# A nanobody interface on a Streptomyces NTF2 family protein

The surface covered by this nanobody (VHH) is a face of beta strands, bordered by loops and a helical stretch near the C terminus, where small hydrophobic patches lie among charged side chains. It belongs to a nuclear transport factor 2 family protein from the Streptomyces griseus group, and the sequence shown may be one domain of it. All structures and binding effects described here are computed predictions, not measurements.

Target: MDPEVAPDTEPAPSLAELAARLVALTARVTELEDELAVRRLIASYGPAVDSGDAAAAGALWTQDAVYDMDVGVLHGSAGISNMVLGTTHQEIIGGGSAHNIGPALIEVEGGRATAVTYSQIFRGDGDSGFYVWRIAANRWELVRNESGWRIAGRLTRLLDGREEAREILGGAVR

Starting nanobody: EVQLVESGGGLVQAGGSLRLSCVASGIQLKNNFLAWYRQPPGNERDWVATIWRKSIRYADSVKGRFTVSRDNAKNTLYLQMNSLEPEDTATYYCWDARYSIWGQGTLVTVSS

Co-folded model of the target and the binder:
Amino acid sequence: MDPEVAPDTEPAPSLAELAARLVALTARVTELEDELAVRRLIASYGPAVDSGDAAAAGALWTQDAVYDMDVGVLHGSAGISNMVLGTTHQEIIGGGSAHNIGPALIEVEGGRATAVTYSQIFRGDGDSGFYVWRIAANRWELVRNESGWRIAGRLTRLLDGREEAREILGGAVR
Amino acid sequence: EVQLVESGGGLVQAGGSLRLSCVASGIQLKNNFLAWYRQPPGNERDWVATIWRKSIRYADSVKGRFTVSRDNAKNTLYLQMNSLEPEDTATYYCWDARYSIWGQGTLVTVSS
């Protein structure tokens, strides 16, 4: 390439222009990293509860989080840990279970995110295999704090024909 | 900058009613996952109700007596409390999941 060619005559970016480009690129990288971190956090719920690791399951949530389900409400990291330790949950995983979370539709805004997923709970059926016990829509509220990303809220509604679950799903695609 | 401010607490006789308000500033409550909690004197906070759009859930201890509503134009969450009992005595808090923030609380005292 001839060093006298026109591309060498364009003004070099100023220090201020380079700094602005770095800021913009850093913001874009942070946004992408945040989406990946949120995706990993949501995907971690099933493995944590299905492995029976109460501390790991609770640690995914903020101290004052709310998990609102058709069957009841759980509160905070401690509420999730207690659910995992509870007799009902232990019987479920003892018979075989998978709390499967579908791919997340995520919106990140600074240190906060919302997400929508399908979920299914598969359960063992004795010697006959497995069956689908529940199918639900989920809305997640996630926050980044000094310890990383955590679940601050989760709203789960059964996909049983009622409008509430469809409103959760519809919010994700608009 | 983001704040939730509860009001409407006070002293009321058993069987009476109160309406609590939670006014938000710096955020919009529309479409947010919101809750009411209460903290009886000397005890931990107890969940009272959760609201997201039209999806509302209540603690068993308040079902049929308490009603949650939201006025998006006023950016305000309400808790209508009827048939109040002495065990409803507590400081009441509103909470927003998106920002993971609490209000400062409003005291409700129900006398016999």

Numbering is sequential along each chain and follows no antibody scheme. Every mutation is in the binder, and each variant is built on and compared with the reference, the best design up to that point.

## CDR2 and CDR3 across the strands

With Ala97Leu, binding is expected to be far weaker. The binder's Ala97, in CDR3, rests against target Glu141, whereas the leucine variant has no reliable docked structure. A bulky side chain may not fit there, but there are no new contacts to check this against.

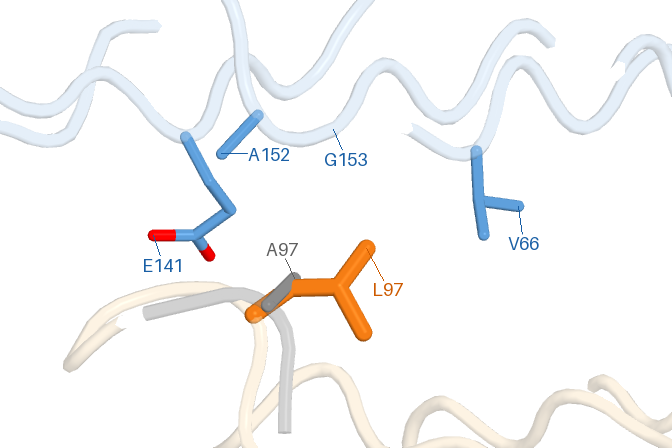
Ala97Leu near target Val66, Glu141, Ala152 and Gly153, with the old side chain in gray, the new one in orange and target residues in blue. Only one of the repeated predictions is pictured each time, with dashes for its possible hydrogen bonds; the discussion ignores those that don't recur across predictions.

The mutation Arg57Asn improves predicted binding and becomes the reference. In CDR2, Arg57 forms a salt bridge with target Asp68 and hydrogen bonds to the backbone of Met69 and Asp70, but it also lies near the positive Arg157. Asparagine hydrogen bonds to Asp68 and keeps the Met69 bond, so a neutral polar group seems to serve this strand without the repulsion. Elsewhere, the backbone of binder Asn31 gains a hydrogen bond to target Arg139, and binder Arg98 is no longer close to that arginine.

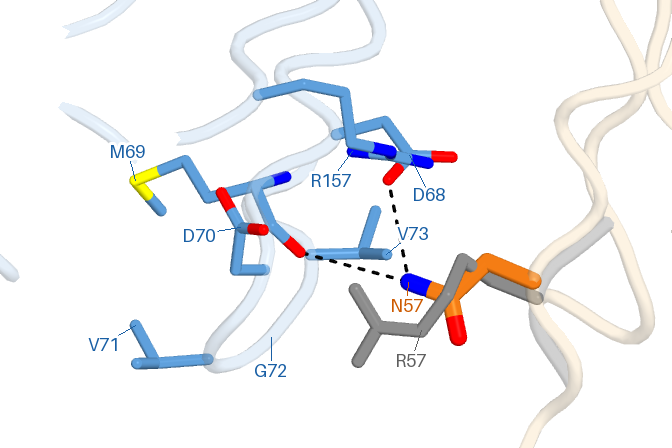
Arg57Asn beside target Asp68, Met69, Asp70 and Arg157.

Introduced into the reference, Trp52Phe produces a loss in modelled binding. This CDR2 tryptophan spans target Arg139 and Leu155 on the strands and Glu167 and Ile168 on the helix. Phenylalanine reaches only the strand pair, which suggests that the larger ring is needed to bridge the two. Binder Lys54 picks up contact with Glu167, while binder Arg98 is again near Arg139.

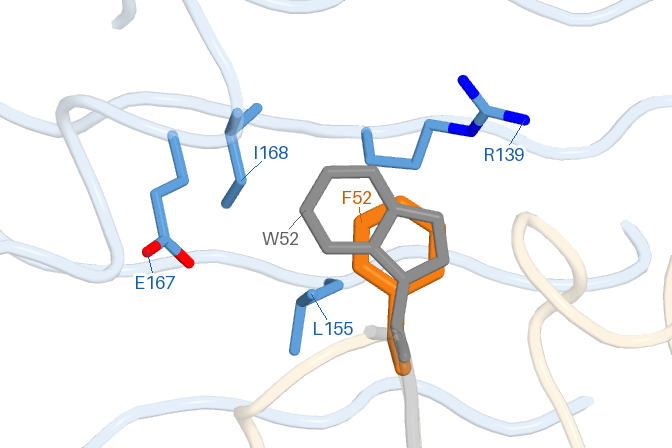
Trp52Phe among target Arg139, Leu155, Glu167 and Ile168.

With Tyr99Phe, the binder is expected to bind about as tightly as before, and the reference stays. Either ring at this CDR3 position lies against target Arg112, so the hydroxyl appears dispensable here. Binder Arg98 gains a salt bridge to target Glu141, and the Asn31 backbone bond is lost.

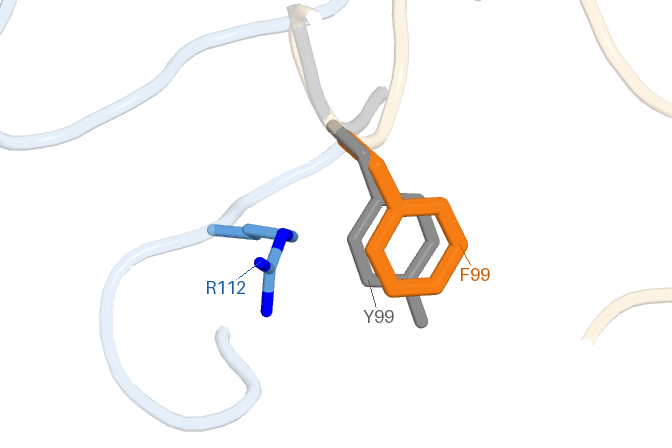
Tyr99Phe next to target Arg112.

## The sheet face beneath CDR1 and CDR3

After Phe33Arg, affinity for the target will probably fall sharply. Phe33 of CDR1 covers target Val66, Asp68, Glu141, Gly153, Arg154 and Leu155, and with arginine the complex cannot be modelled with confidence. Despite the acids nearby, a flexible charged chain is probably a poor substitute for a flat ring on this patch.

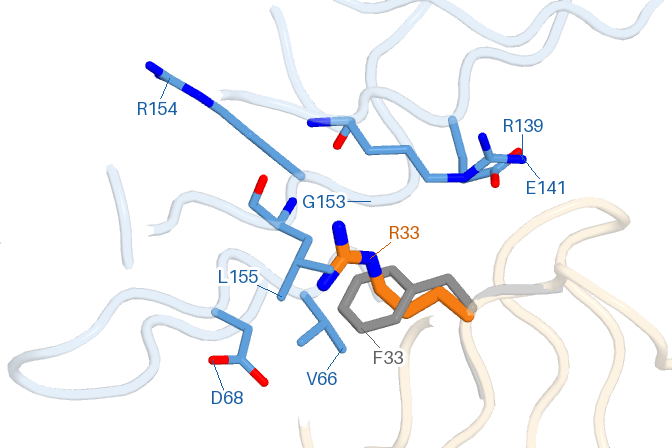
Phe33Arg overlaid on the reference pose, with target Val66, Asp68, Glu141, Gly153, Arg154 and Leu155.

For Trp95Arg, the prediction is much weaker binding than the reference. The CDR3 tryptophan sits on target Val66 and Ala152, and the arginine variant finds no dependable binding mode. Placing a charge over these nonpolar residues is the likely cost.

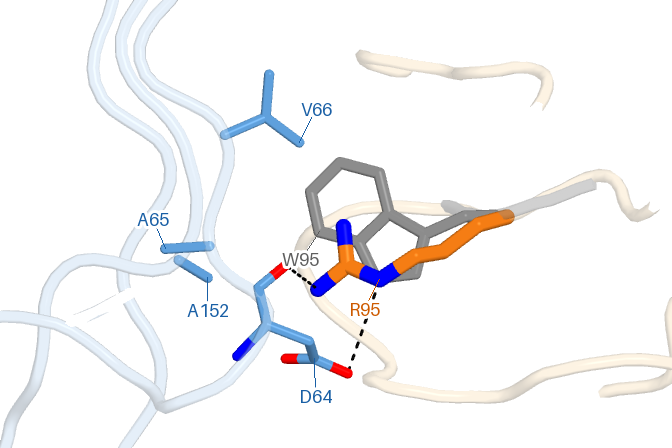
Trp95Arg near target Asp64, Ala65, Val66 and Ala152.

Arg98Ser produces a predicted gain in binding and is carried forward. In CDR3, Arg98 makes a salt bridge with target Glu109 but presses against the like-charged Arg112. Serine gives up both and hydrogen bonds to Glu141, while binder Phe33 loses contact with Val66. As at position 57, a short neutral residue appears to suit a spot where acids and arginines are neighbours.

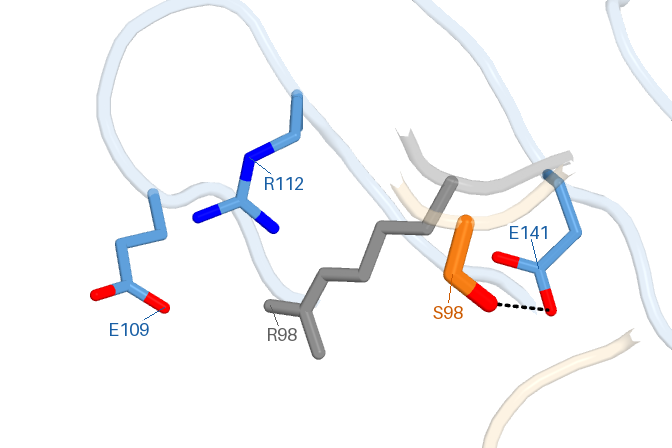
Arg98Ser with target Glu109, Arg112 and Glu141.

With Trp95Phe, the binder is expected to bind more tightly, making this the new reference. Tryptophan here touches target Ala65 and Val66, and phenylalanine touches Asp64 and Val66. Binder Phe33 regains Val66 and Arg53 meets target Glu167, while Ser55 loses its hydrogen bond to Glu164 and Ala97 its contact with Glu141. The smaller ring may let the interface settle better while keeping the nonpolar cover that arginine lacks.

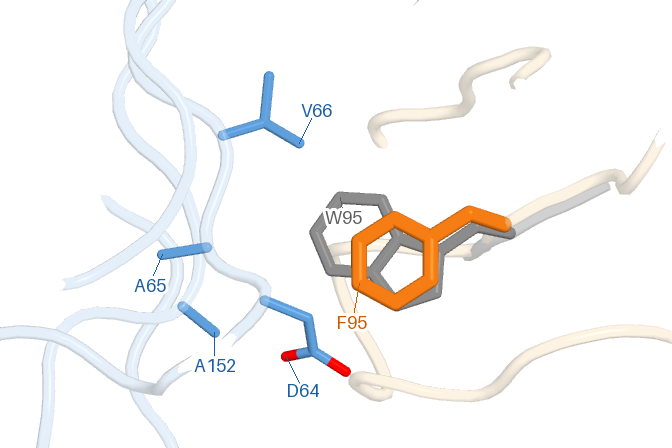
Trp95Phe over target Asp64, Ala65, Val66 and Ala152.

## The helix beside CDR2

In the case of Arg53Lys, affinity will probably stay about the same, so arginine is retained. Both CDR2 side chains touch target Glu167, and lysine avoids the nearby positive charge of Arg174. Binder Lys54 also gains a salt bridge to target Glu163 and contact with Glu167, and Ser55 reaches Leu155. The contacts do not explain why these apparent gains bring no benefit.

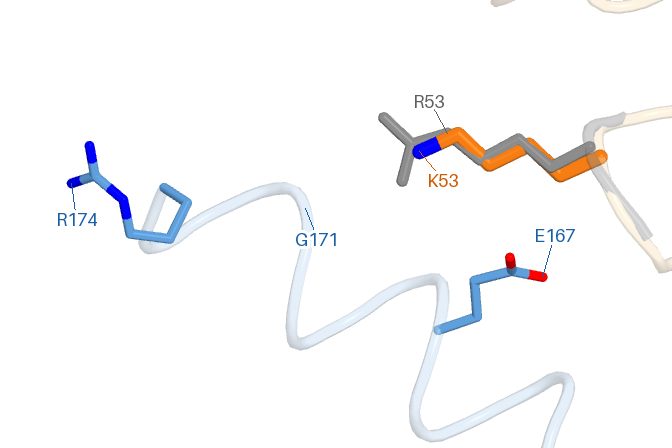
Arg53Lys near target Glu167, Gly171 and Arg174.

Trp52Phe, now on the updated reference, weakens predicted binding. The smaller ring again keeps target Arg139 and Leu155 but lets go of Glu167 and Ile168. Binder Arg53 also leaves Glu167 and comes close to the like-charged Arg139. The same result in two backgrounds supports the idea that tryptophan's reach to the helix matters.

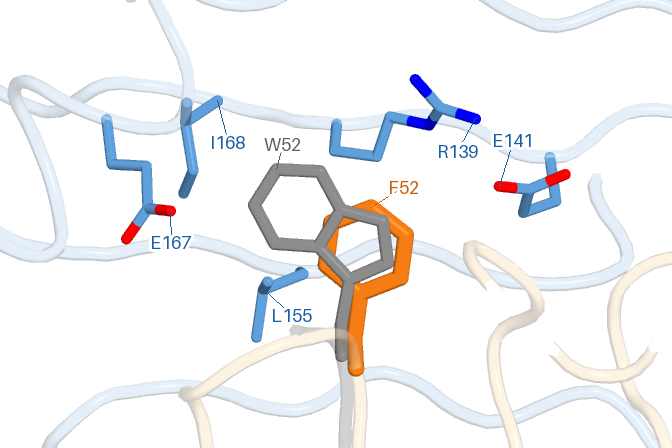
Trp52Phe with target Arg139, Glu141, Leu155, Glu167 and Ile168.

## CDR3 and CDR1 on the strands and adjoining loop

Introduced into the reference, Tyr99Asp lowers modelled binding. Tyrosine now both lies against target Arg112 and hydrogen bonds to it, and aspartate replaces this with a salt bridge. Since phenylalanine is tolerated in the earlier background, the ring's contact with the arginine seems worth more than an opposite charge.

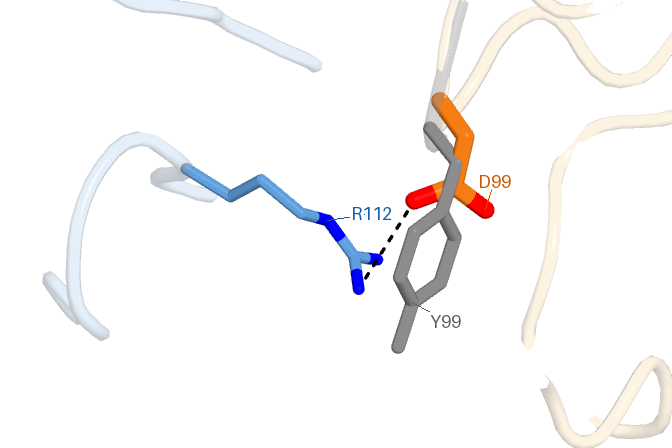
Tyr99Asp next to target Arg112.

With the reversion Ser98Arg, the binder is expected to bind far less tightly. Serine hydrogen bonds to target Glu141 and, through its backbone, to Arg112. Arginine trades these for the Glu109 salt bridge and a position near Arg139, and binder Asn57 loses its bond to the Met69 backbone. Once more, the salt bridge apparently fails to pay for putting a positive charge among target arginines.

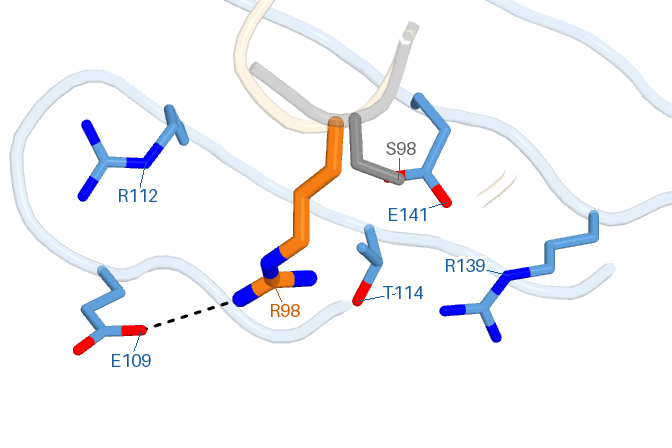
Ser98Arg among target Glu109, Arg112, Arg139 and Glu141.

After Phe33Gln, affinity will probably drop steeply. The ring's contacts with target Val66, Asp68, Glu141, Gly153 and Leu155 give way to a complex too uncertain to interpret. Glutamine is neutral, so charge alone is unlikely to explain the earlier arginine result. Both variants remove a broad hydrophobic surface.

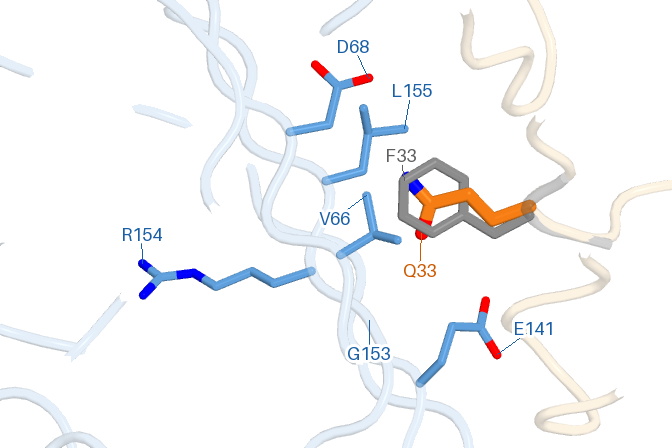
Phe33Gln overlaid on the reference pose, with target Val66, Asp68, Glu141, Gly153 and Leu155.

The mutation Ser100Arg greatly weakens predicted binding. In the reference, this CDR3 serine hydrogen bonds to Asp64 in a target loop. Arginine forms a salt bridge with Asp64 and leans on Thr62 as well. These contacts look favorable and do not account for the loss, though crowding is possible.

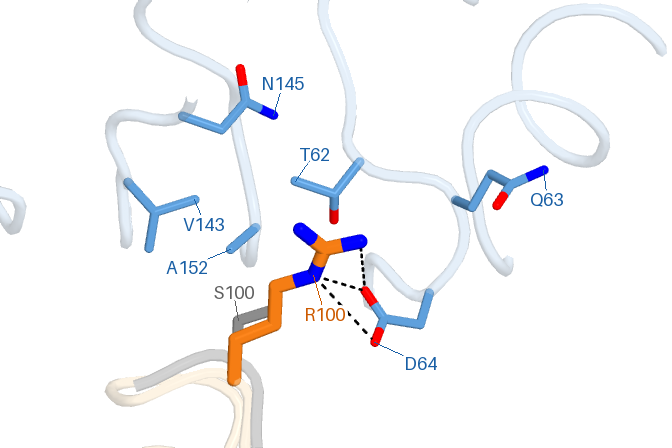
Ser100Arg near target Thr62, Asp64, Val143 and Ala152.

Ser100Phe produces a large loss in computed binding. The ring touches target Thr62, Asp64 and Ala152, but the serine's hydrogen bond disappears and binder Phe95 loses contact with Asp64. Two large side chains of different chemistry fare similarly, suggesting that size is the problem.

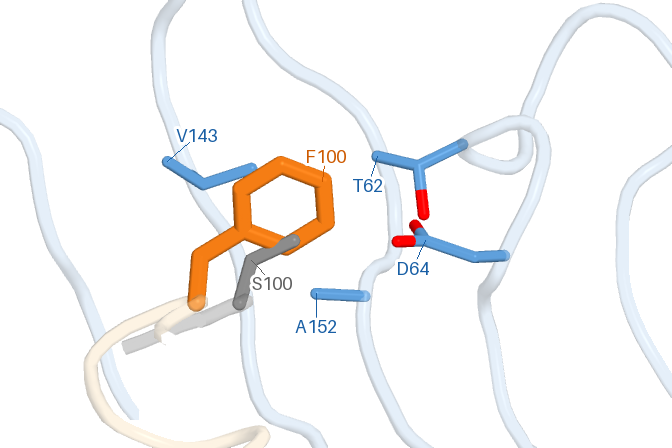
Ser100Phe with target Thr62, Asp64, Val143 and Ala152.

## CDR2 where strand meets helix

With Ser55Val, the binder is expected to bind more tightly, and the variant becomes the reference. Serine at this CDR2 position touches only target Glu164, having lost its hydrogen bond earlier. Valine contacts Leu155, Arg157, Glu164 and Glu167. It plausibly fills the space between strand and helix, meeting the leucine and the carbon stems of the charged residues.

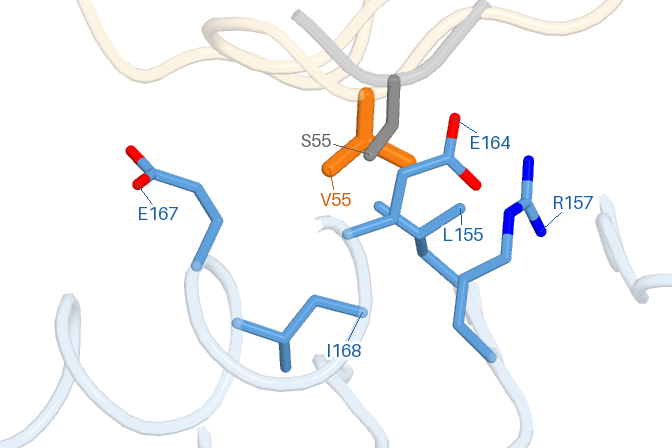
Ser55Val among target Leu155, Arg157, Glu164 and Glu167.

With Val55Glu, affinity will probably decrease greatly. Of valine's contacts, glutamate keeps only target Glu164, which carries the same charge, and binder Asn57 no longer rests against Asp68. Repulsion and lost nonpolar contact probably both contribute.

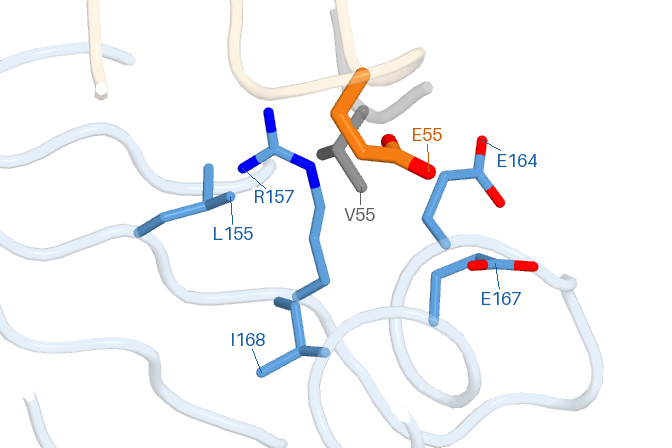
Val55Glu among target Leu155, Arg157, Glu164 and Glu167.

## The interface as a whole

The best design overall carries Ser55Val + Arg57Asn + Trp95Phe + Arg98Ser. Its predicted binding is far better than that of the starting nanobody, and its interface is modelled with confidence.

Final nanobody: EVQLVESGGGLVQAGGSLRLSCVASGIQLKNNFLAWYRQPPGNERDWVATIWRKVINYADSVKGRFTVSRDNAKNTLYLQMNSLEPEDTATYYCFDASYSIWGQGTLVTVSS

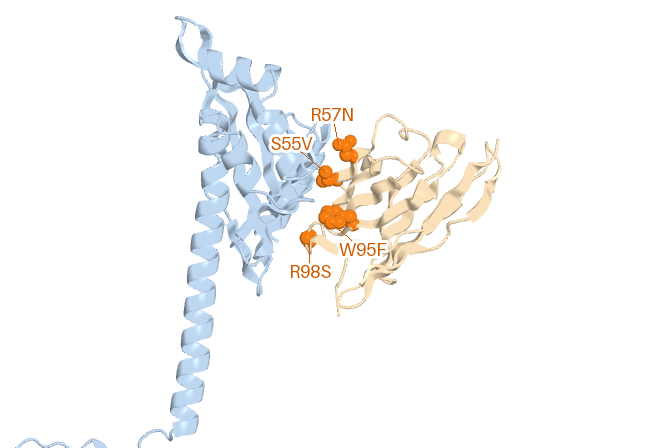
The final complex, with the target in pale blue, the binder in pale orange and side chains that differ from the start as orange spheres.

The predictions favor aromatic cover of the strands. Binder Phe33 lies over target Val66, Gly153 and Leu155, with Phe95 beside it on Asp64 and Val66. Trp52 links Arg139 and Leu155 to the helix, and a tyrosine or phenylalanine at binder position 99 meets Arg112. A compact hydrophobic residue suits position 55, and arginine or lysine serves at 53. The binder's framework residues Tyr37, Trp47 and Trp102 and its CDR2 residue Thr50 also touch the target, but are not varied here.

Where target acids sit beside arginines, the predictions favor short, neutral hydrogen bonders: binder Asn57 for Asp68 and Ser98 for Glu141. They disfavor bulk at binder positions 97 and 100, polar or charged replacements for the rings at 33, 95 and 99, a smaller ring at 52, and an acid at 55. A salt bridge alone is a poor guide on this surface, since the side chains that form one at 57, 98, 99 and 100 all have weaker predicted binding than a neutral alternative.